Engineer: The target is a MaoC family dehydratase from Skermania sp. ID1734, possibly just one domain of it, and the binder is a nanobody.

Target sequence: MIGSHHRYSDYYEVGREKIREYARAVQDAHPAHHREPLVAPLTFTSSFGMLAVVEFFVAQRIKVDFERILHTEQRFVYHRPLQVGDRLYCDVYFDAYREVGPSATIVVRAEITDVAGEPVQTITASLVKATGSR

Starting nanobody: DVQLVESGGGVVQPGGSLRLSCVASGYTSSPFYMGWYRQAPGKEREKVAHIYLKKYIEYADSAKGRFTISRDESKNTVYLQMNSLRPEDTAAYYCRAGWFPDFIFYWGQGTLVTVSS

Here is the predicted structure of the unmutated complex.
Amino acid sequence: MIGSHHRYSDYYEVGREKIREYARAVQDAHPAHHREPLVAPLTFTSSFGMLAVVEFFVAQRIKVDFERILHTEQRFVYHRPLQVGDRLYCDVYFDAYREVGPSATIVVRAEITDVAGEPVQTITASLVKATGSR
Amino acid sequence: DVQLVESGGGVVQPGGSLRLSCVASGYTSSPFYMGWYRQAPGKEREKVAHIYLKKYIEYADSAKGRFTISRDESKNTVYLQMNSLRPEDTAAYYCRAGWFPDFIFYWGQGTLVTVSS
């Protein structure tokens, strides 16, 4: 389980309109997100990262009740800025599992790369679930 | 602000059919999870069906073979086709939807289904 790996089955293309929509939704008015050349807000890739994590759980046959899971922590390491037109790939790693009483903490890491395989971002997420769940 | 709005509830006779709809709005992205729950008077709310990642569908045993969940991605709408309705299907039916990245889930206000003679 720990050390397990999954390459997300598709890529994500960074689009101009998605950058603008995301910036408005998170109320980030910084000019870099609204004028050319567009720069995505720092948390822009969170949804792609979590989609890849959910696919990882399905691929590993890890039963998770998504309605009862808590996303308690998320850390980003930024290797380079996102650019419009980037095609992003994601590799998910299972870094840690710890039980504390009725709860378990799962630490997963999403390594986001470009078409050349160069690092773009690393997202590490802490998720808490109930123990004994199937 | 996120809103889930159900419709399609009503009064039907046993053996009848109803189609419930739920429209999700208020986010820039589509929910990764949409589902139907129901709560009969005096009972706990229970899952009826859900669909996630646009393709993974699960039904409660009580719904299998009679109910069908489907989703229209272009309208952020989930449907529940209910056939061969019985008095024990009488309940308030609630839509639920969930979003990345925080796994935040919301409830609709509910639509009432009554199955009686």
């Amino acid at each position: 389980m720990i050390g397990s790996h999954h390459r997300y089955s598709d890529y994500y293309e960074v689009g101009r309109e998605k950058i603008r929509e995301y910036a408005r939704a998170v109320q980030d008015a910084h000019p870099a997100h609204h004028r050319e050349p567009l720069v995505a807000p720092l948390t822009f890739t969170s949804s792609f990262g979590m989609l890849a994590v959910v696919e990882f759980f399905v691929a590993q046959r890890i039963k998770v009740d998504f309605e009862r899971i808590l996303h308690t922590e998320q850390r980003f390491v930024y290797h380079r800025p996102l650019q419009v037109g980037d095609r992003l790939y994601c590799d998910v790693y299972f870094d840690a599992y710890r039980e504390v009483g009725p709860s378990a903490t799962i630490v997963v890491r999403a390594e986001i790369t470009d078409v050349a395989g160069e690092p773009v971002q690393t997202i590490t997420a802490s998720l808490v679930k109930a123990t004994g769940s199937r | 602000d996120v809103q889930l709005v159900e419709s399609g509830g009503g009064v039907v006779q046993p053996g009848g059919s109803l189609r419930l709809s739920c429209v999700a709005s208020g986010y820039t992205s589509s929910p990764f999870y949409m589902g139907w729950y129901r709560q009969a008077p005096g009972k706990e709310r229970e899952k009826v069906a859900h669909i996630y990642l646009k393709k993974y569908i699960e039904y409660a045993d009580s719904a299998k073979g009679r109910f069908t969940i489907s989703r229209d991605e272009s309208k952020n709408t989930v449907y529940l086709q209910m056939n061969s309705l019985r008095p024990e299907d009488t309940a308030a039916y609630y839509c639920r939807a969930g979003w990345f990245p925080d796994f935040i889930f919301y409830w609709g206000q509910g639509t009432l289904v009554t199955v009686s003679s």

Where is the site?

Analyst: It spans target helices bearing Lys18, Tyr22, Ser47, Met50, Leu51 and Val54, a loop with Phe66 and Glu67, and a strand with His71. Numbering runs sequentially along each chain, without an antibody scheme. All structures and binding effects here are predictions from modelled interfaces, not measurements.

Engineer: What does Tyr56Asn do in CDR2?

Analyst: It is predicted to improve binding and becomes the running best. Tyrosine rests against target Val58, which asparagine only grazes, so the contacts don't explain the gain.

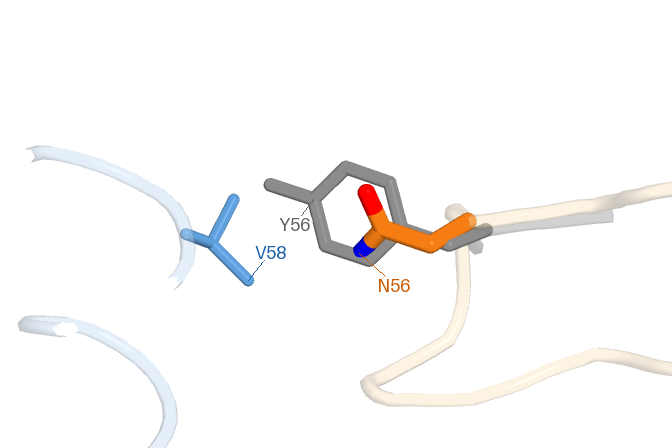
Tyr56Asn beside target Val58, with the old side chain gray, the new one orange and target residues blue. Only one of the repeated predictions is pictured each time, with dashes for its possible hydrogen bonds; a bond that most other predictions lack is treated as absent in the text.

Engineer: And Arg96Lys, in CDR3?

Analyst: It is predicted to be tolerated, with no real gain, so arginine stays. Both form a salt bridge with target Glu67, suggesting that either positive side chain serves.

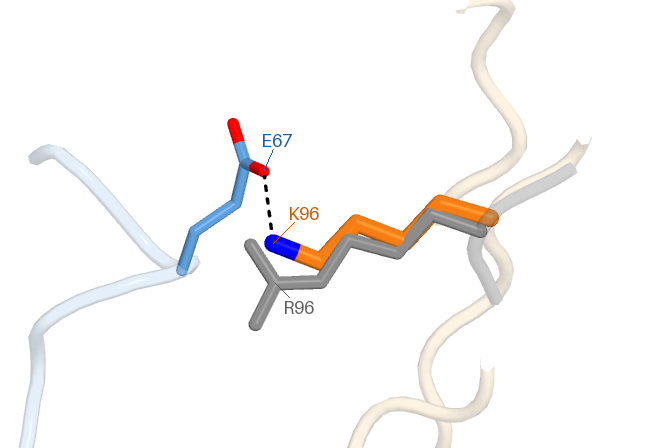
Arg96Lys with target Glu67.

Engineer: How does Pro101Asn fare in the same loop?

Analyst: The calculation strongly disfavors it. Proline sits against target Ser46 and hydrogen-bonds through its backbone to His71. The mutant has no reliable pose, so I can only infer that proline's ring helps shape the loop.

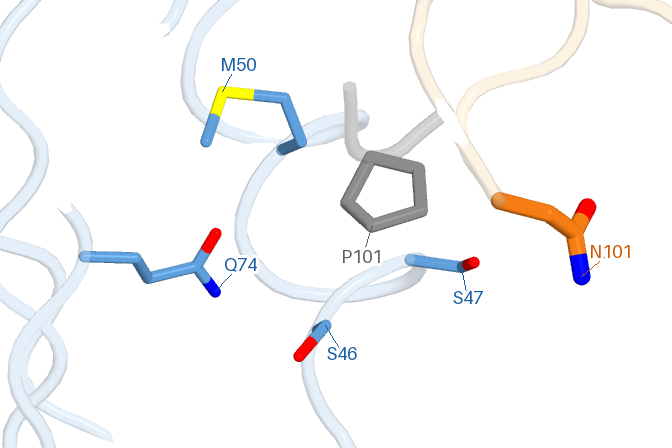
Pro101Asn overlaid on the earlier pose, near target Ser46, Ser47, Met50 and Gln74.

Engineer: What about Pro101Arg?

Analyst: It underperforms in silico, again with an uncertain pose. A long, charged side chain may fit poorly in proline's place by target Ser46. Proline stays.

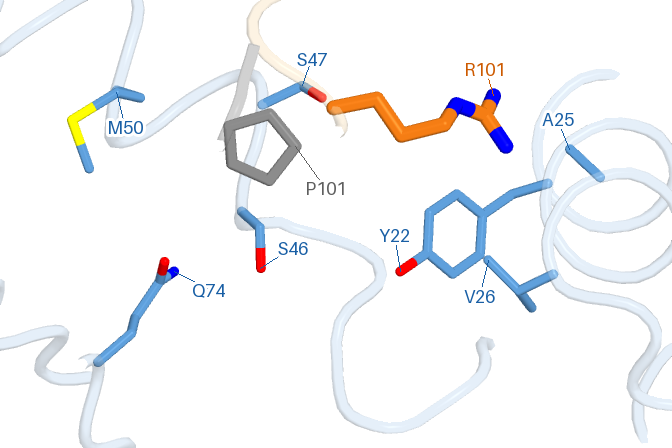
Pro101Arg overlaid on the earlier pose, near target Tyr22, Ser46, Ser47 and Met50.

Engineer: Suppose Thr28Ser in CDR1, Tyr52Leu in CDR2 and Pro101Val come together?

Analyst: That mutant is predicted to be advantageous, and all three enter the running best. Ser28 trades packing on target Glu21 for a backbone hydrogen bond to it. Leu52 keeps target Val58 and Phe66 and adds Val54, a hydrophobic patch that plausibly suits leucine. Val101 leaves target Ser46 and His71, instead touching Glu21 and bonding through its backbone to Ser47. The interface rearranges, and no single replacement can take the credit.

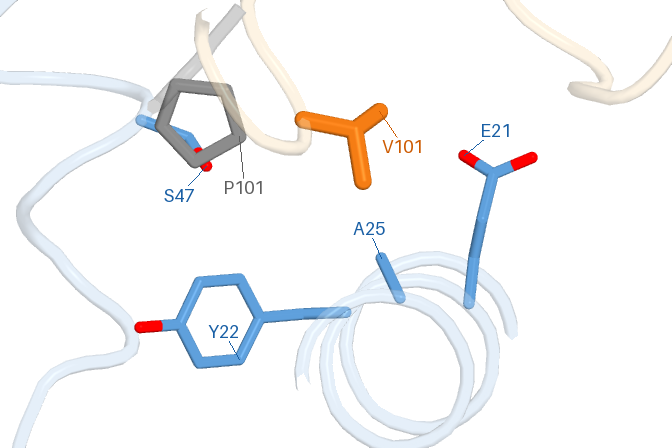
Pro101Val near target Glu21, Tyr22, Ala25 and Ser47, with the old binder overlaid on the new pose.

Engineer: What happens with Tyr33Asn in CDR1?

Analyst: It is predicted to be severely damaging and is dropped. Tyrosine lies against target Glu67, and asparagine may be too short to take over, though the mutant's pose is too uncertain to tell.

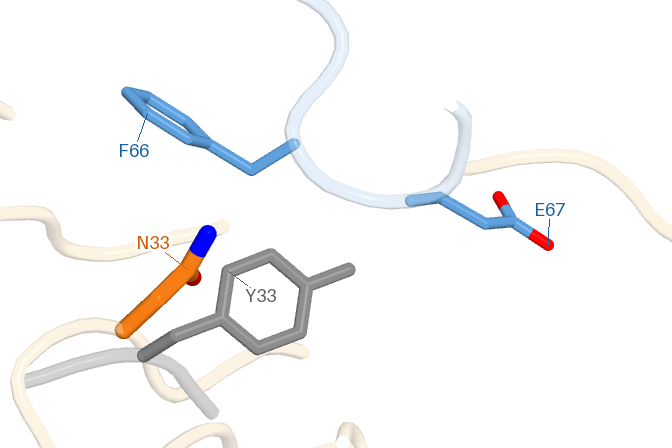
Tyr33Asn with target Phe66 and Glu67.

Engineer: How about Ser28Val and Ser29Trp in CDR1, together with Val101Pro?

Analyst: The calculation strongly favors this set, making it the running best. Val28 moves the backbone hydrogen bond from target Glu21 to Lys18 and packs against Lys18, Glu21, Tyr22 and Ala25. Where Ser29 has no stable contact, tryptophan nestles among target Tyr12, Lys18, Tyr22, Phe44 and Ser47, hydrogen-bonding to the last. Pro101 recovers target Ser46 and His71. Burying a large ring among aromatics probably helps, but this mutant cannot separate the contributions.

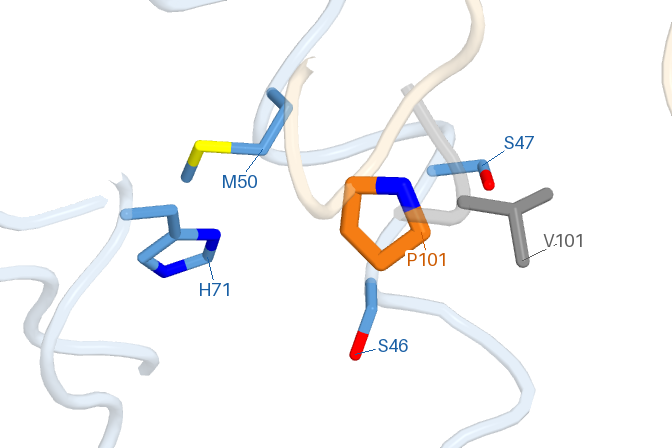
Val101Pro near target Ser46, Ser47, Met50 and His71, with the old binder overlaid on the new pose.

Engineer: What does Val28Tyr do?

Analyst: It is predicted to impair binding, so valine stays. Tyrosine keeps the backbone bond to target Lys18 and adds a hydrogen bond to Ser47. However, the binder's Trp29 loses its own bond to Ser47 and its packing on Tyr22 and Phe44. The two bulky neighbors seem to compete for space.

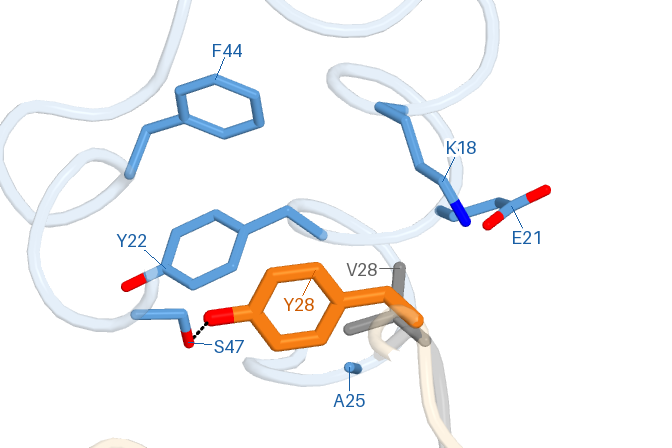
Val28Tyr with target Lys18, Glu21, Tyr22, Ala25, Phe44 and Ser47.

Engineer: And Phe100Leu, in CDR3?

Analyst: This one outperforms the running best in silico and takes its place. Leucine retains target Met50, Leu51 and Val54, and swaps packing on Ser47 for a backbone hydrogen bond. The binder's Pro101 also gains target Met50. A smaller hydrophobic side chain may let the loop settle more snugly against the helix.

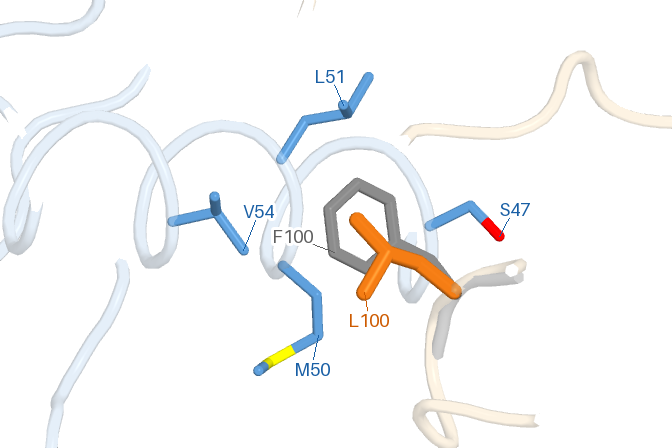
Phe100Leu with target Ser47, Met50, Leu51 and Val54.

Engineer: What is the effect of Leu53Asp in CDR2?

Analyst: Predicted binding is essentially unchanged, and leucine is kept. Aspartate still touches target Leu51 but gives up Val54 and Glu55, which suggests those contacts contribute little from this position.

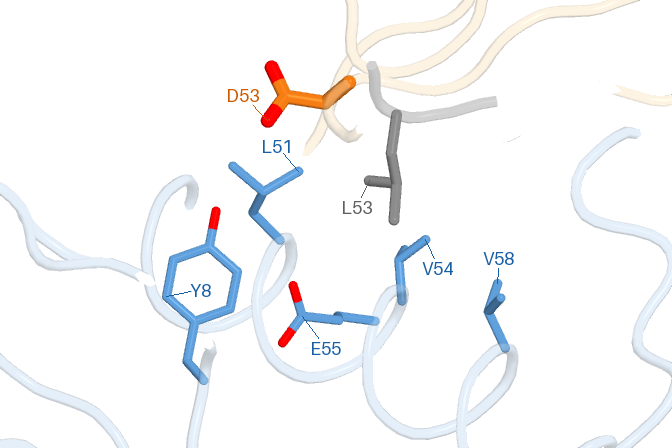
Leu53Asp with target Tyr8, Leu51, Val54, Glu55 and Val58.

Engineer: How does Pro101Ala compare?

Analyst: The calculation disfavors it. Alanine preserves the packing on target Ser46 and Met50 and the backbone bond to His71, so the contacts offer no explanation. Proline's rigidity may matter in this pose, although valine appears in a favored combination with different contacts.

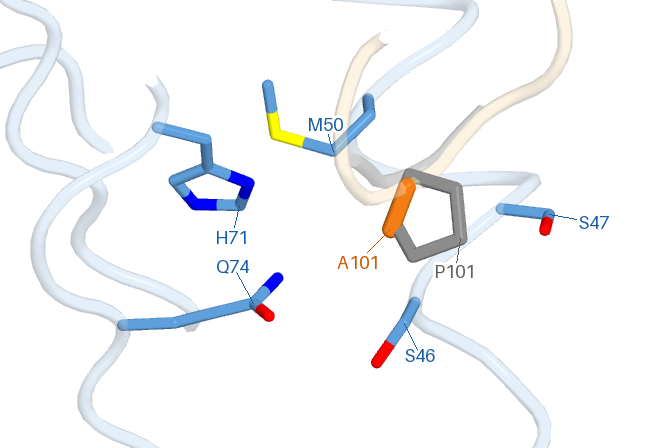
Pro101Ala with target Ser46, Ser47, Met50, His71 and Gln74.

Engineer: What about Leu100Tyr?

Analyst: It is predicted to impair binding greatly. Tyrosine touches target Ser47, Met50 and Leu51 but loses Val54 and the backbone bond to Ser47, while the binder's Asp102 loses its hydrogen bond to target His71. Since phenylalanine can be accommodated here, the added hydroxyl may be what this hydrophobic patch resists.

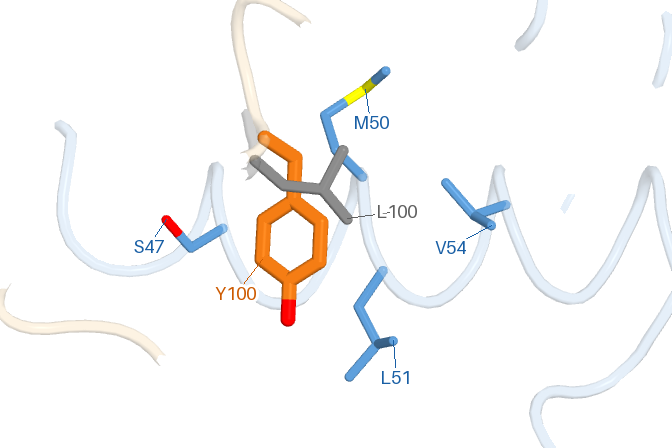
Leu100Tyr with target Ser47, Met50, Leu51 and Val54.

Engineer: What does Trp29Ser do on its own?

Analyst: The mutant underperforms in silico. Serine makes no lasting contact, vacating the space among target Tyr12, Tyr22 and Phe44, and the binder's Val28 stops packing on target Lys18. This isolates tryptophan as a contributor to predicted binding.

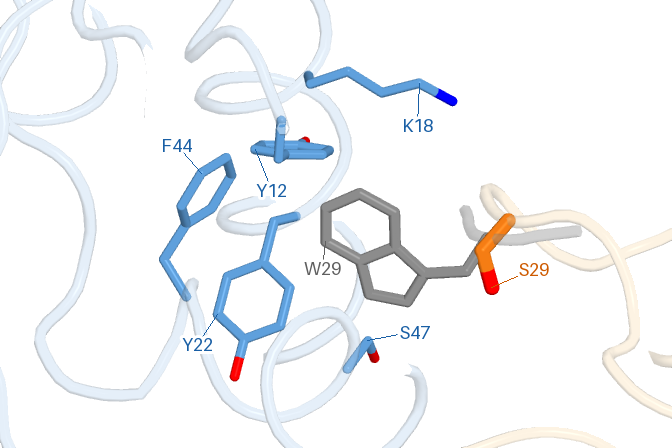
Trp29Ser with target Tyr12, Lys18, Tyr22, Phe44 and Ser47.

Engineer: And Leu100Pro?

Analyst: It is predicted to be damaging, so leucine stays. Proline touches only target Ser47, without the backbone bond, and loses Met50, Leu51 and Val54. It is nonpolar but apparently lacks the reach to cover that patch.

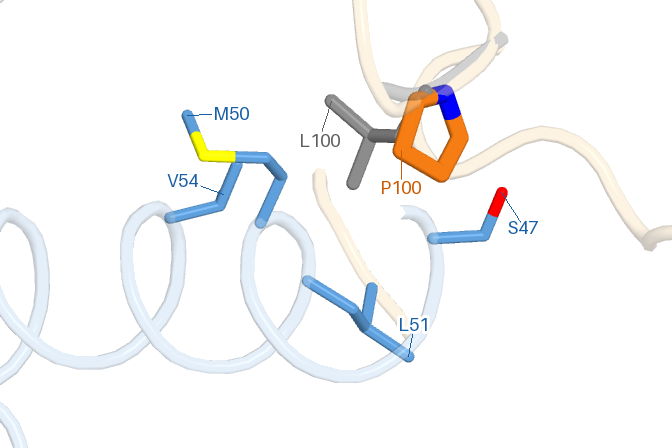
Leu100Pro with target Ser47, Met50, Leu51 and Val54.

Engineer: Take Leu53Arg and Lys54His in CDR2, with Phe103Tyr in CDR3. What happens?

Analyst: Together they are disfavored by the calculation, and none is kept. Arg53 holds only target Leu51. His54 meets target Tyr8, Leu51 and Glu55, whereas lysine merely brushes Asp10. Tyr103 retains target Ile69 and His71 but loses Met50, Val54 and Phe66. A hydroxyl could be unwelcome among those nonpolar residues, but the blame cannot be assigned to one replacement.

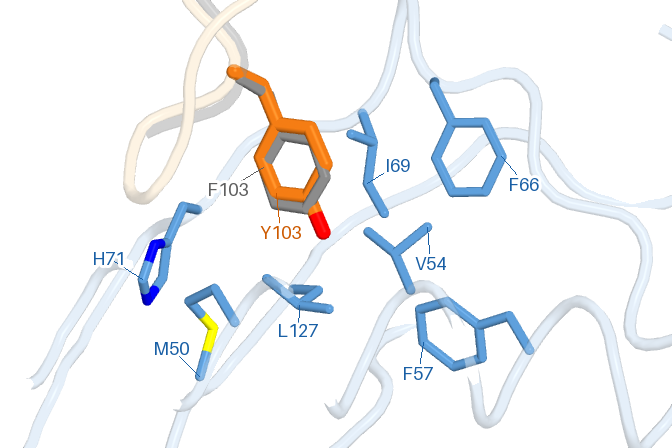
Phe103Tyr with target Met50, Val54, Phe66, Ile69 and His71.

Engineer: How does Asp102Asn fare in CDR3?

Analyst: It is predicted to be tolerated, without advantage, so aspartate remains. Both hydrogen-bond to target His71, implying that the negative charge is dispensable.

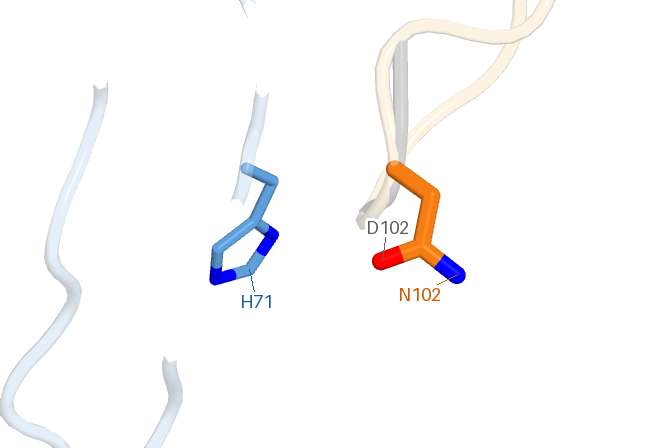
Asp102Asn with target His71.

Engineer: What about Val28Thr in CDR1, with Pro101Arg and Phe105Leu in CDR3?

Analyst: This mutant underperforms by a wide margin in silico and is set aside. With no dependable pose, its contacts are unknown. The original residues engage target Lys18, Glu21 and Tyr22 from position 28, Ser46, Met50 and His71 from 101, and Phe66 and Glu67 from 105. Pro101Arg is disfavored alone in an earlier design and may contribute, but the other two are not isolated.

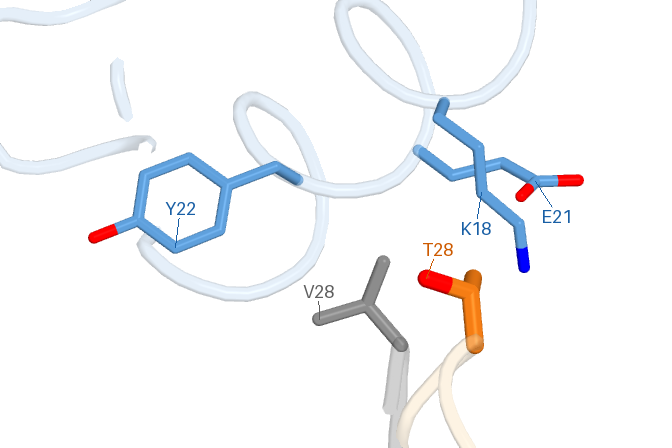
Val28Thr with target Lys18, Glu21 and Tyr22.

Engineer: And Trp29Gln?

Analyst: It is predicted to impair binding. Glutamine keeps the hydrogen bond to target Ser47 but none of tryptophan's packing, and the binder's Val28 loses target Lys18 and Tyr22. That bond alone seems unable to substitute for the ring.

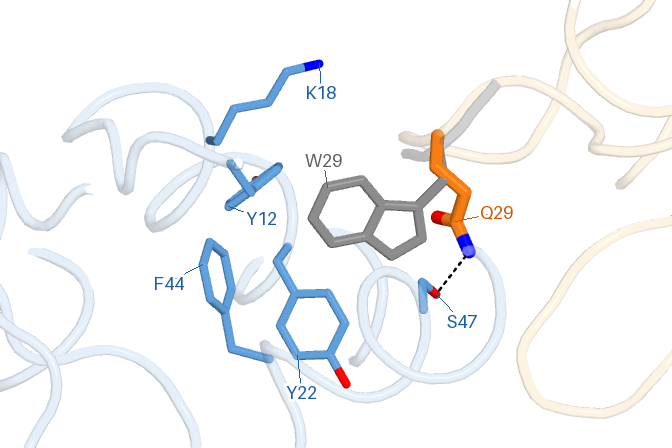
Trp29Gln with target Tyr12, Lys18, Tyr22, Phe44 and Ser47.

Engineer: Which design comes out best overall?

Analyst: The one carrying Thr28Val, Ser29Trp, Tyr52Leu, Tyr56Asn and Phe100Leu, with proline back at 101. It is predicted to bind far better than the start, and its modelled interface is confident.

Final nanobody: DVQLVESGGGVVQPGGSLRLSCVASGYVWSPFYMGWYRQAPGKEREKVAHILLKKNIEYADSAKGRFTISRDESKNTVYLQMNSLRPEDTAAYYCRAGWLPDFIFYWGQGTLVTVSS

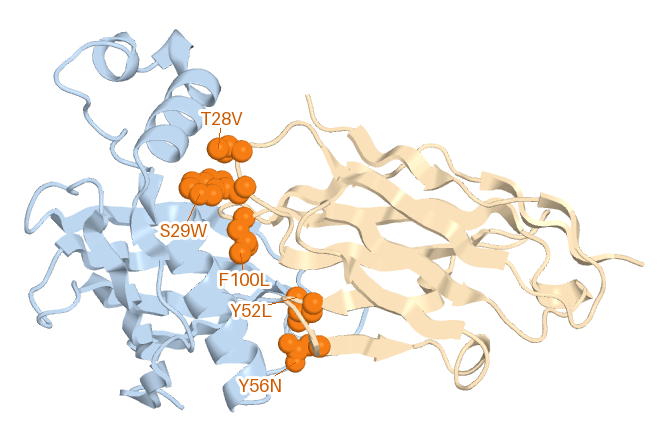
The whole final complex, with the target pale blue, the binder pale orange and side chains that differ from the start as orange spheres.

Engineer: So what does this target want from a binder?

Analyst: In CDR1, the predictions favor tryptophan at 29, packed among target Tyr12, Tyr22 and Phe44, with a compact neighbor such as Val28. In CDR3, they favor leucine at 100 against target Met50, Leu51 and Val54, followed by proline at 101 and a hydrogen-bonding partner for target His71 at 102, either aspartate or asparagine.

The binder's Phe32, Leu52, Phe103 and Phe105 cover target Phe66 and its surroundings, though their individual contributions are not isolated. Target Glu67 is met by the binder's Tyr33, framework Tyr37 and Lys47, and a positive residue at 96. Binder position 53 looks more permissive, and 56 needs no aromatic ring.

The predictions argue against tyrosine at 28, serine or glutamine at 29, asparagine at 33, tyrosine or proline at 100, and asparagine, arginine or alanine at 101.